The starting design was a 69-residue minibinder that lay against its target, a PTS EIIA type-1 domain-containing protein from Paenibacillus, through its third and fourth helices and the loop between them. All structures and outcomes described here were computed by a structure prediction model, not measured, and may not reflect real binding.

Target sequence: MFKKMSALFRTEKQPQEQQSTTVVADEVQPSISDEILLSPMIGQLIPLSDVKDPAFAMGAMGDGIAIEPMEGKVLSPVDGVIMNTPKSKHSLFINSKNGAEILIHVGIDTVKLKGEHFNVLVHVGQQIKAGDLLIEFDLNMIKQSGYEVTTPIIITNSSNYSQIEKNEYKKVIIGEQILQLHAEV

Starting binder sequence: GEEERRERYARRLKELVAKHIGLTEARDRWIDSLSADQAEGWVSVFNQPDLPFARFLIDLHVGRFLASQ

Co-folded model of the target and the binder:
Amino acid sequence: MFKKMSALFRTEKQPQEQQSTTVVADEVQPSISDEILLSPMIGQLIPLSDVKDPAFAMGAMGDGIAIEPMEGKVLSPVDGVIMNTPKSKHSLFINSKNGAEILIHVGIDTVKLKGEHFNVLVHVGQQIKAGDLLIEFDLNMIKQSGYEVTTPIIITNSSNYSQIEKNEYKKVIIGEQILQLHAEV
Amino acid sequence: GEEERRERYARRLKELVAKHIGLTEARDRWIDSLSADQAEGWVSVFNQPDLPFARFLIDLHVGRFLASQ
């Protein structure tokens, strides 16, 4: 009886076999190749340096671009895998098939909404294709709550690329190219 | 100067990391590798943090830094 008492044994090892089927653990050492990111949103492209948050604007987390969205949807810019979805539902982290590590962060300080007005439609480990719907958010309610919806799109491994080529700062629609990542000179 | 600015922000970042997620030797070394602008940007992450997500992003960068050593 007390032999199983330590169910706290570490259920982590559930000997019973818990086949986790969502496995991408082997991609710790990705080789990168050229990548094109398609716009995940309808909106206005702006320079990352124009984002009103130093964490993004100063490039601490990587180079990238931002969008001022006109609609409350985020679609995948690439084929890849969802690597993280925070409880606050305002952002996603994607590992692309070509090795790009992509953070999409909806709004500024929107973590304070604690998920209100956001609906994340994907989960960690999910395989995704460019154009798959990832997040819905209520753009008007977020703005009405006093938050900007400016959305940085960050390549967190941007230092591994020889160039991050950015499109013109114009209005874009879903599927237009916004970034081209060059893996070699 | 710029080196003094970098050291100031690196020290502040170490304080914040220690307080909120723990200052390991790996995280300490990574912070010392940052430019002044990078360190300032990372300090600002702790103004209003999602701590599990901030830890995830920091450790992603730490892992990349260690692989490059």

The binder's third helix rested on target residues Pro54, Ala55, Met58, Ala60 and Met61, and reached Lys112. The connecting loop met target Ser88 and Val111. The fourth helix covered strands bearing target Asn84, Ser91, Phe93 and Leu103, and extended to Glu101. Each variant carried one mutation in the best design so far, termed the incumbent.

Asp50Ile altered the binder's connecting loop, where the aspartate hydrogen-bonded to target Ser88 and lay against Val111. Compared with the incumbent, its predicted binding was judged worse. The model could not place the variant with confidence, so no new contacts could be assigned. Isoleucine cannot form side-chain hydrogen bonds, and the loss of a small polar group probably outweighed any benefit near Val111.

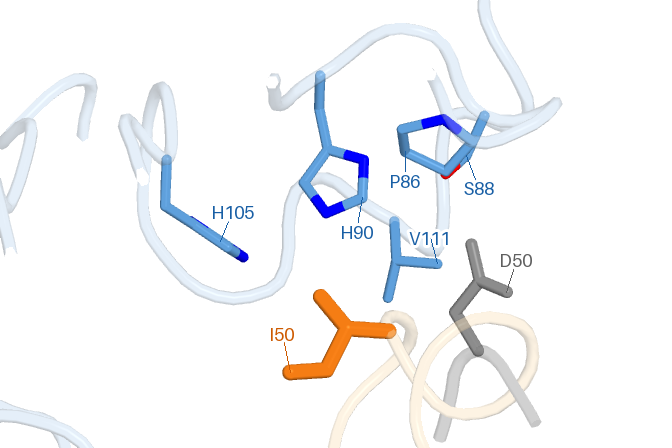
Asp50Ile overlaid on the earlier pose near target Ser88 and Val111, with the old side chain gray, the new one orange and target residues blue. The close-ups each come from a single predicted structure, whose polar contacts are dashed; the text follows the consensus of the predictions, so the two can differ.

Arg64Gln fell in the binder's fourth helix, where the arginine formed a salt bridge with target Glu101, hydrogen-bonded to the Thr156 backbone and touched Asn157. The predicted hold on the target was neither appreciably tighter nor looser, and the incumbent was retained. Glutamine replaced the salt bridge with a hydrogen bond to Glu101 and kept the other contacts. Elsewhere, binder Leu57 and His61 gained contact with target Met61 and Thr156, respectively, while binder Asp37 left target Met58. A neutral hydrogen-bond donor thus seemed able to stand in for the positive charge.

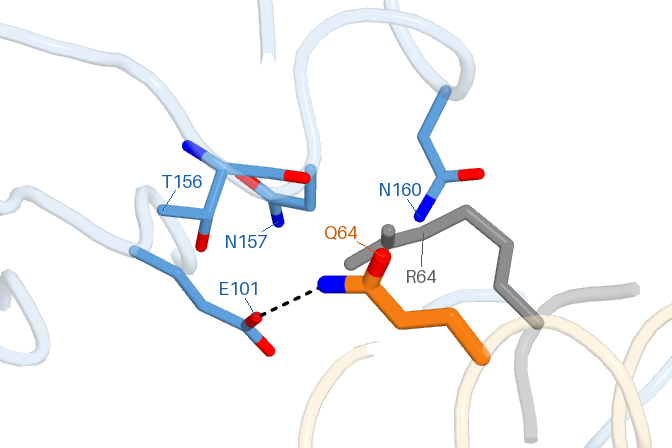
Arg64Gln with target Glu101, Thr156 and Asn157.

Trp42His replaced a tryptophan of the binder's third helix that packed against target Ala60 and Met61 and hydrogen-bonded to the Ala60 backbone. Binding was expected to decrease relative to the incumbent. No reliable pose emerged. Histidine can also donate a hydrogen bond, but its smaller ring may have lacked the reach and nonpolar surface to engage this target loop.

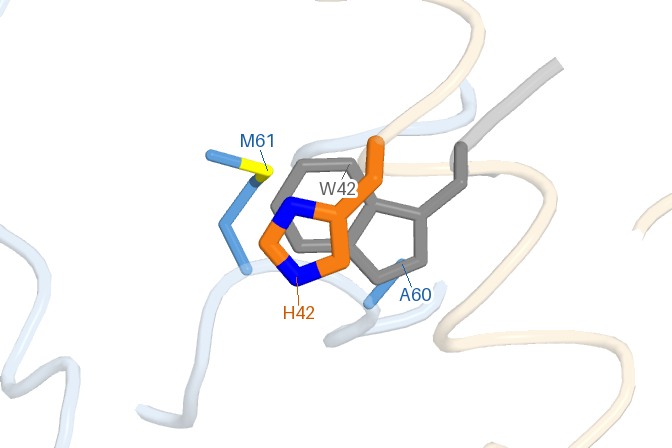
Trp42His beside target Ala60 and Met61.

Asp50Phe put an aromatic ring in place of the binder aspartate that met target Ser88 and Val111. When it was modeled, the complex was destabilized, and the binder's position became uncertain. Like isoleucine, phenylalanine offered nonpolar bulk with no hydrogen-bonding group, which apparently did not suit this loop position.

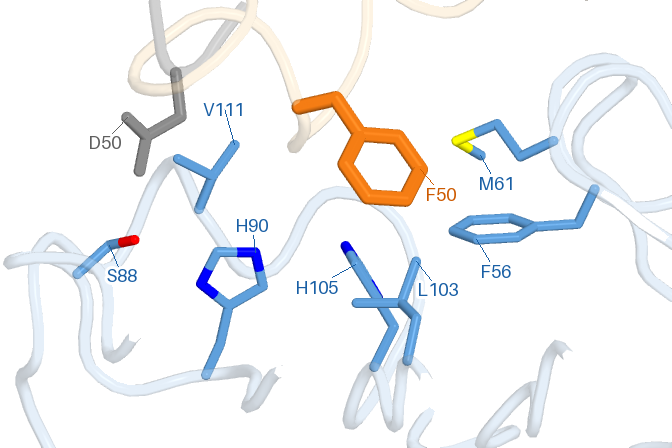
Asp50Phe overlaid on the earlier pose, with target Ser88, His90, His105 and Val111.

Phe53Tyr added a hydroxyl to a ring of the binder's fourth helix that sat against target Asn84, Pro86, Ser91 and Leu103. According to the prediction, this made the binder worse at holding the target. The variant had no dependable docked structure. The site may have been too snug for the extra atom, or may have buried the hydroxyl without a partner.

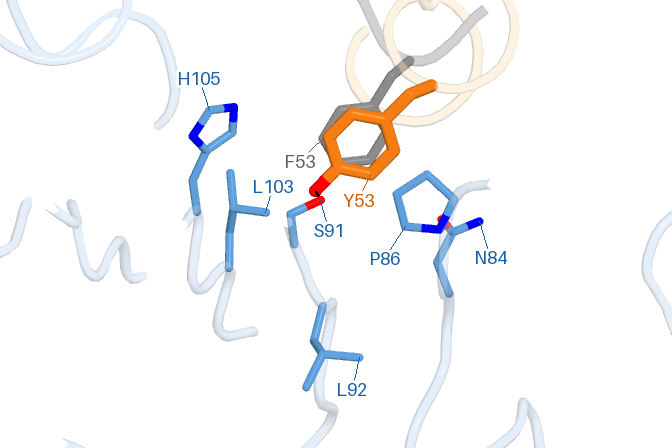
Phe53Tyr among target Asn84, Pro86, Ser91 and Leu103.

Gly41Leu introduced a side chain where the binder's third helix only grazed target Pro54, Ala55, Met58 and Ala60. The variant was a weaker predicted binder than the incumbent and could not be confidently positioned. Glycine probably allowed the helix to approach the target closely, leaving no room for leucine. Sparse contacts need not mean that there is space to fill.

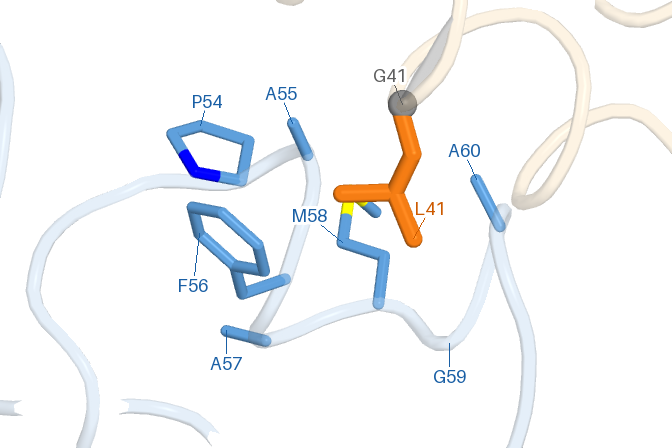
Gly41Leu overlaid on the earlier pose, facing target Pro54, Ala55, Met58 and Ala60.

Ser44His lay about one turn further along that helix, where the serine touched target Pro54 and hydrogen-bonded to the Ala55 backbone. Its predicted binding was judged better, and it became the incumbent. Histidine gave up the hydrogen bond but packed against both Pro54 and Ala55. A flat ring covering these small nonpolar residues was plausibly worth more than the serine's polar contact.

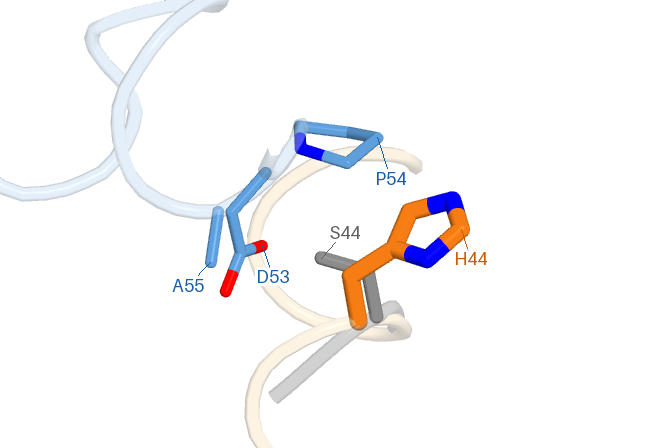
Ser44His with target Asp53, Pro54 and Ala55.

Arg64Met, made in the new incumbent, exchanged the binder arginine that engaged target Glu101, Thr156 and Asn157 for a long nonpolar residue. The predicted hold on the target was looser. Methionine still lay against Thr156 and Asn157, but had no salt bridge or hydrogen bond. Since glutamine had been tolerated, the deficit more likely reflected lost hydrogen bonding than lost charge alone.

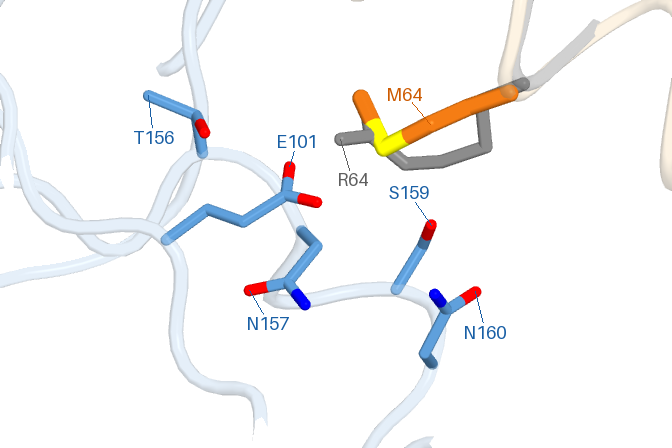
Arg64Met near target Glu101, Thr156 and Asn157.

Leu51Ile changed a residue at the start of the binder's fourth helix that made no persistent contact with the target. Binding was expected to increase relative to the incumbent, and the mutation was carried forward alongside Ser44His. Isoleucine made no lasting target contact either, so the contacts did not explain the gain. An effect on the binder's own conformation was possible.

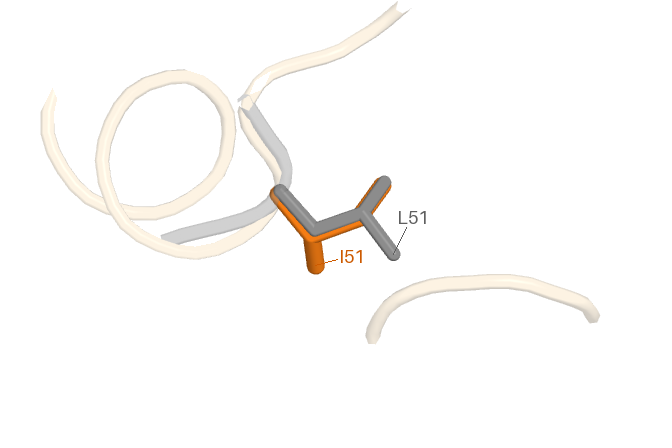
Leu51Ile, with no target residue close enough to be drawn.

Asp50Phe was then tested in this updated background, in which the binder's aspartate hydrogen-bonded to target Ser88 but no longer packed against Val111. In the model, the complex was strongly destabilized. Again no trustworthy pose was obtained, consistent with a need for a small polar residue here in either background.

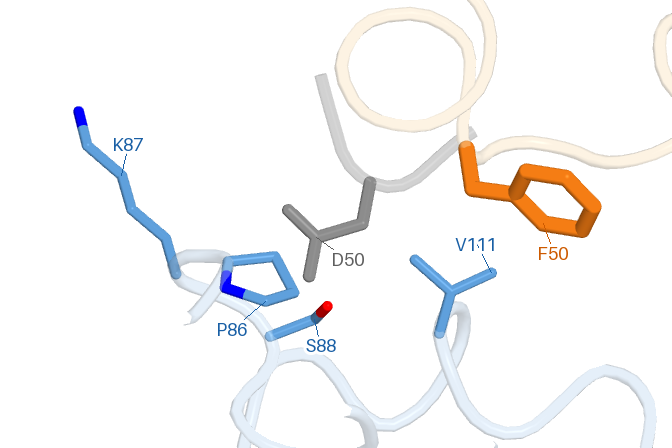
Asp50Phe beside target Pro86, Lys87, Ser88 and Val111.

Phe56Ser removed a ring from the binder's fourth helix that rested on target Asn84 and Phe93. According to the prediction, the binder became much worse at holding the target. Its placement was unresolved. Serine is small and polar, and presumably left uncovered the strand surface that the ring had shielded.

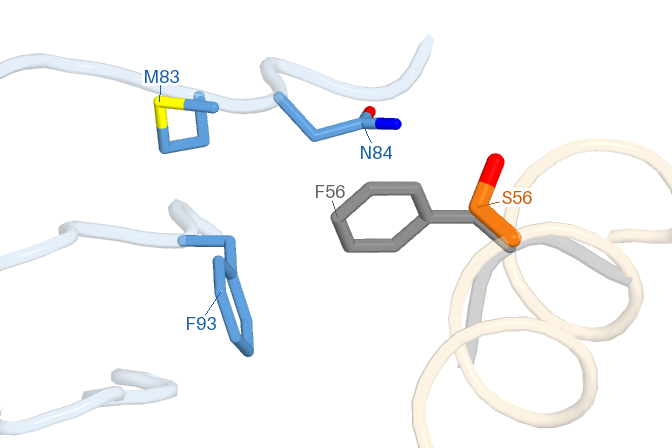
Phe56Ser overlaid on the earlier pose, with target Met83, Asn84 and Phe93.

Phe56Thr replaced the same binder ring, over target Asn84 and Phe93, with a small branched residue. This variant was a far weaker predicted binder than the incumbent and likewise lacked a reliable pose. Threonine's additional methyl group evidently could not substitute for the ring. Together, the substitutions suggested a need for a large nonpolar side chain, although they did not show that it had to be aromatic.

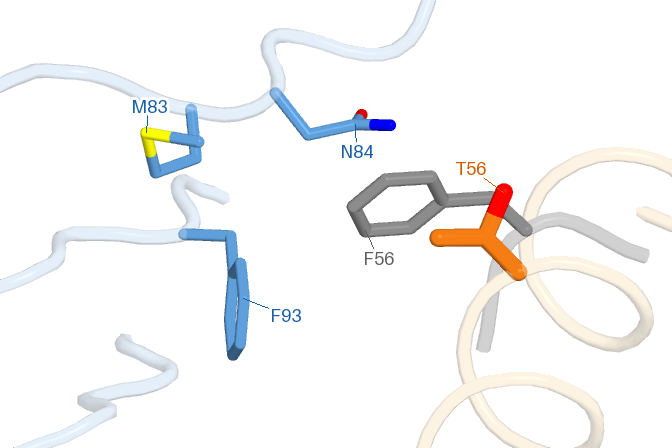
Phe56Thr with target Met83, Asn84 and Phe93.

Gln38Ile affected a residue in the binder's third helix that only brushed target Ala60. Its predicted binding was judged roughly equivalent to that of the incumbent, and it was not adopted. Isoleucine packed against Ala60, and the binder shifted on the target. The added contact may have been too small to matter, or may have been offset by that movement.

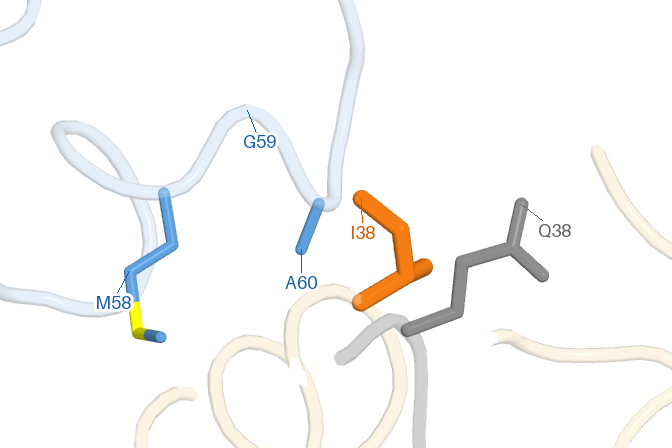
Gln38Ile next to target Met58, Gly59 and Ala60.

Arg64Glu reversed the charge of the binder residue that paired with target Glu101 and contacted Thr156 and Asn157. The predicted hold on the target was far looser. The model did not settle on a credible complex. Glutamate would be repelled by Glu101 and, unlike arginine or glutamine, could not ordinarily donate hydrogen bonds, which probably accounted for the large penalty.

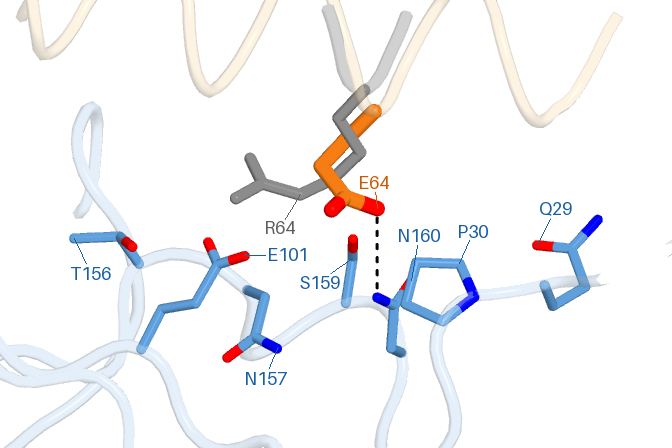
Arg64Glu facing target Glu101, Thr156 and Asn157.

Trp42Leu substituted an aliphatic residue for the binder tryptophan that covered target Ala60 and Met61 and bonded to the Ala60 backbone. Binding was expected to decrease sharply relative to the incumbent. The pose could not be established. As neither leucine nor histidine had sufficed, the site seemed to favor tryptophan's combination of a broad surface and a hydrogen-bond donor.

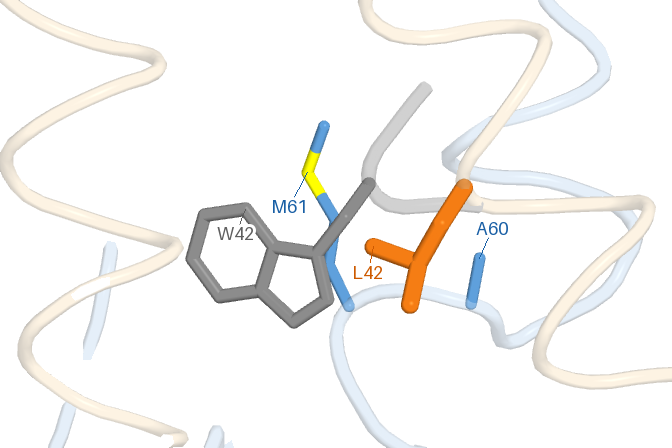
Trp42Leu beside target Ala60 and Met61.

Pro49Phe altered the binder's connecting loop at a proline that had no sustained contact with the target. When it was modeled, the complex was greatly stabilized, and the variant became the incumbent. The new ring packed against target Phe56, Met61, Leu103 and His105. Neighboring binder Gln48 moved off target Lys112, lay against target Phe56 and hydrogen-bonded to Asp53, while its backbone bonded to His90. The phenylalanine probably filled a largely hydrophobic pocket that had gone unused, and removing proline may also have freed the loop to rearrange.

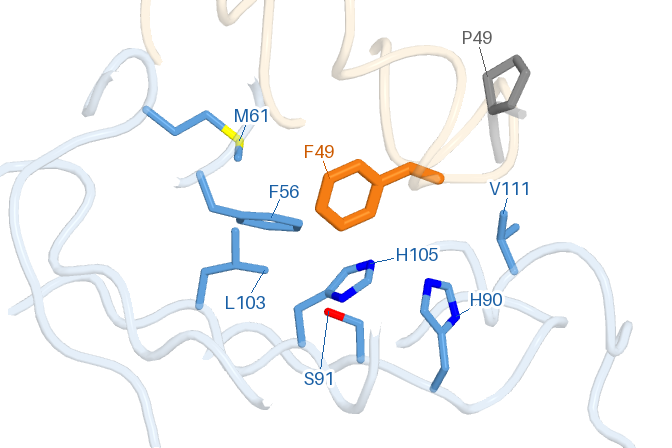
Pro49Phe, with the previous binder overlaid on the new pose, among target Phe56, Met61, Leu103 and His105.

The best design overall combined Ser44His, Leu51Ile and Pro49Phe. Its predicted binding was far better than that of the starting design, and its interface was modeled with confidence.

Final binder sequence: GEEERRERYARRLKELVAKHIGLTEARDRWIDSLSADQAEGWVHVFNQFDIPFARFLIDLHVGRFLASQ

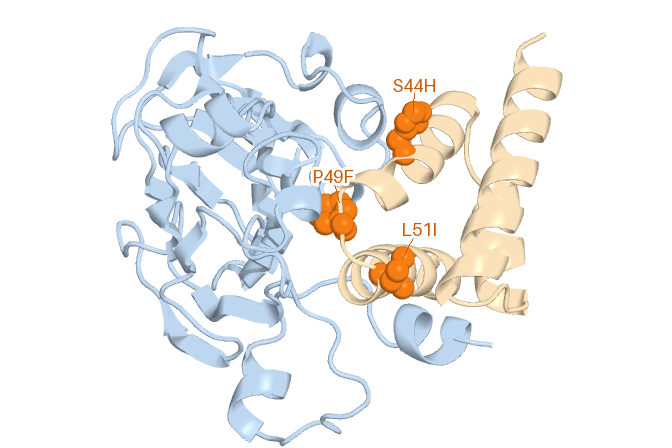
The whole final complex, with the target pale blue, the binder pale orange and the side chains that differ from the start shown as orange spheres.

Taken together, the predictions favored a binder that covered this target's nonpolar surfaces with well-fitted rings. Binder Phe49 occupied the site formed by target Phe56, Met61, Leu103 and His105, while Trp42 covered target Ala60 and Met61, and His44 covered target Pro54 and Ala55. Binder Phe53 and Phe56 lay over target Asn84 and Phe93, accompanied on Phe93 by the untested binder residues Leu57 and Leu60. Isoleucine was preferred to leucine at binder position 51, for no evident interfacial reason.

Around this core, the predictions favored keeping polar partners: binder Asp50, which in the final complex bonded to the backbone of target Lys87, and a hydrogen-bond donor such as arginine or glutamine at binder position 64, facing target Glu101. They argued against bulk at binder position 41, smaller residues at 42 and 56, nonpolar residues at 50, an added hydroxyl at 53, and a nonpolar or, especially, an acidic side chain at 64.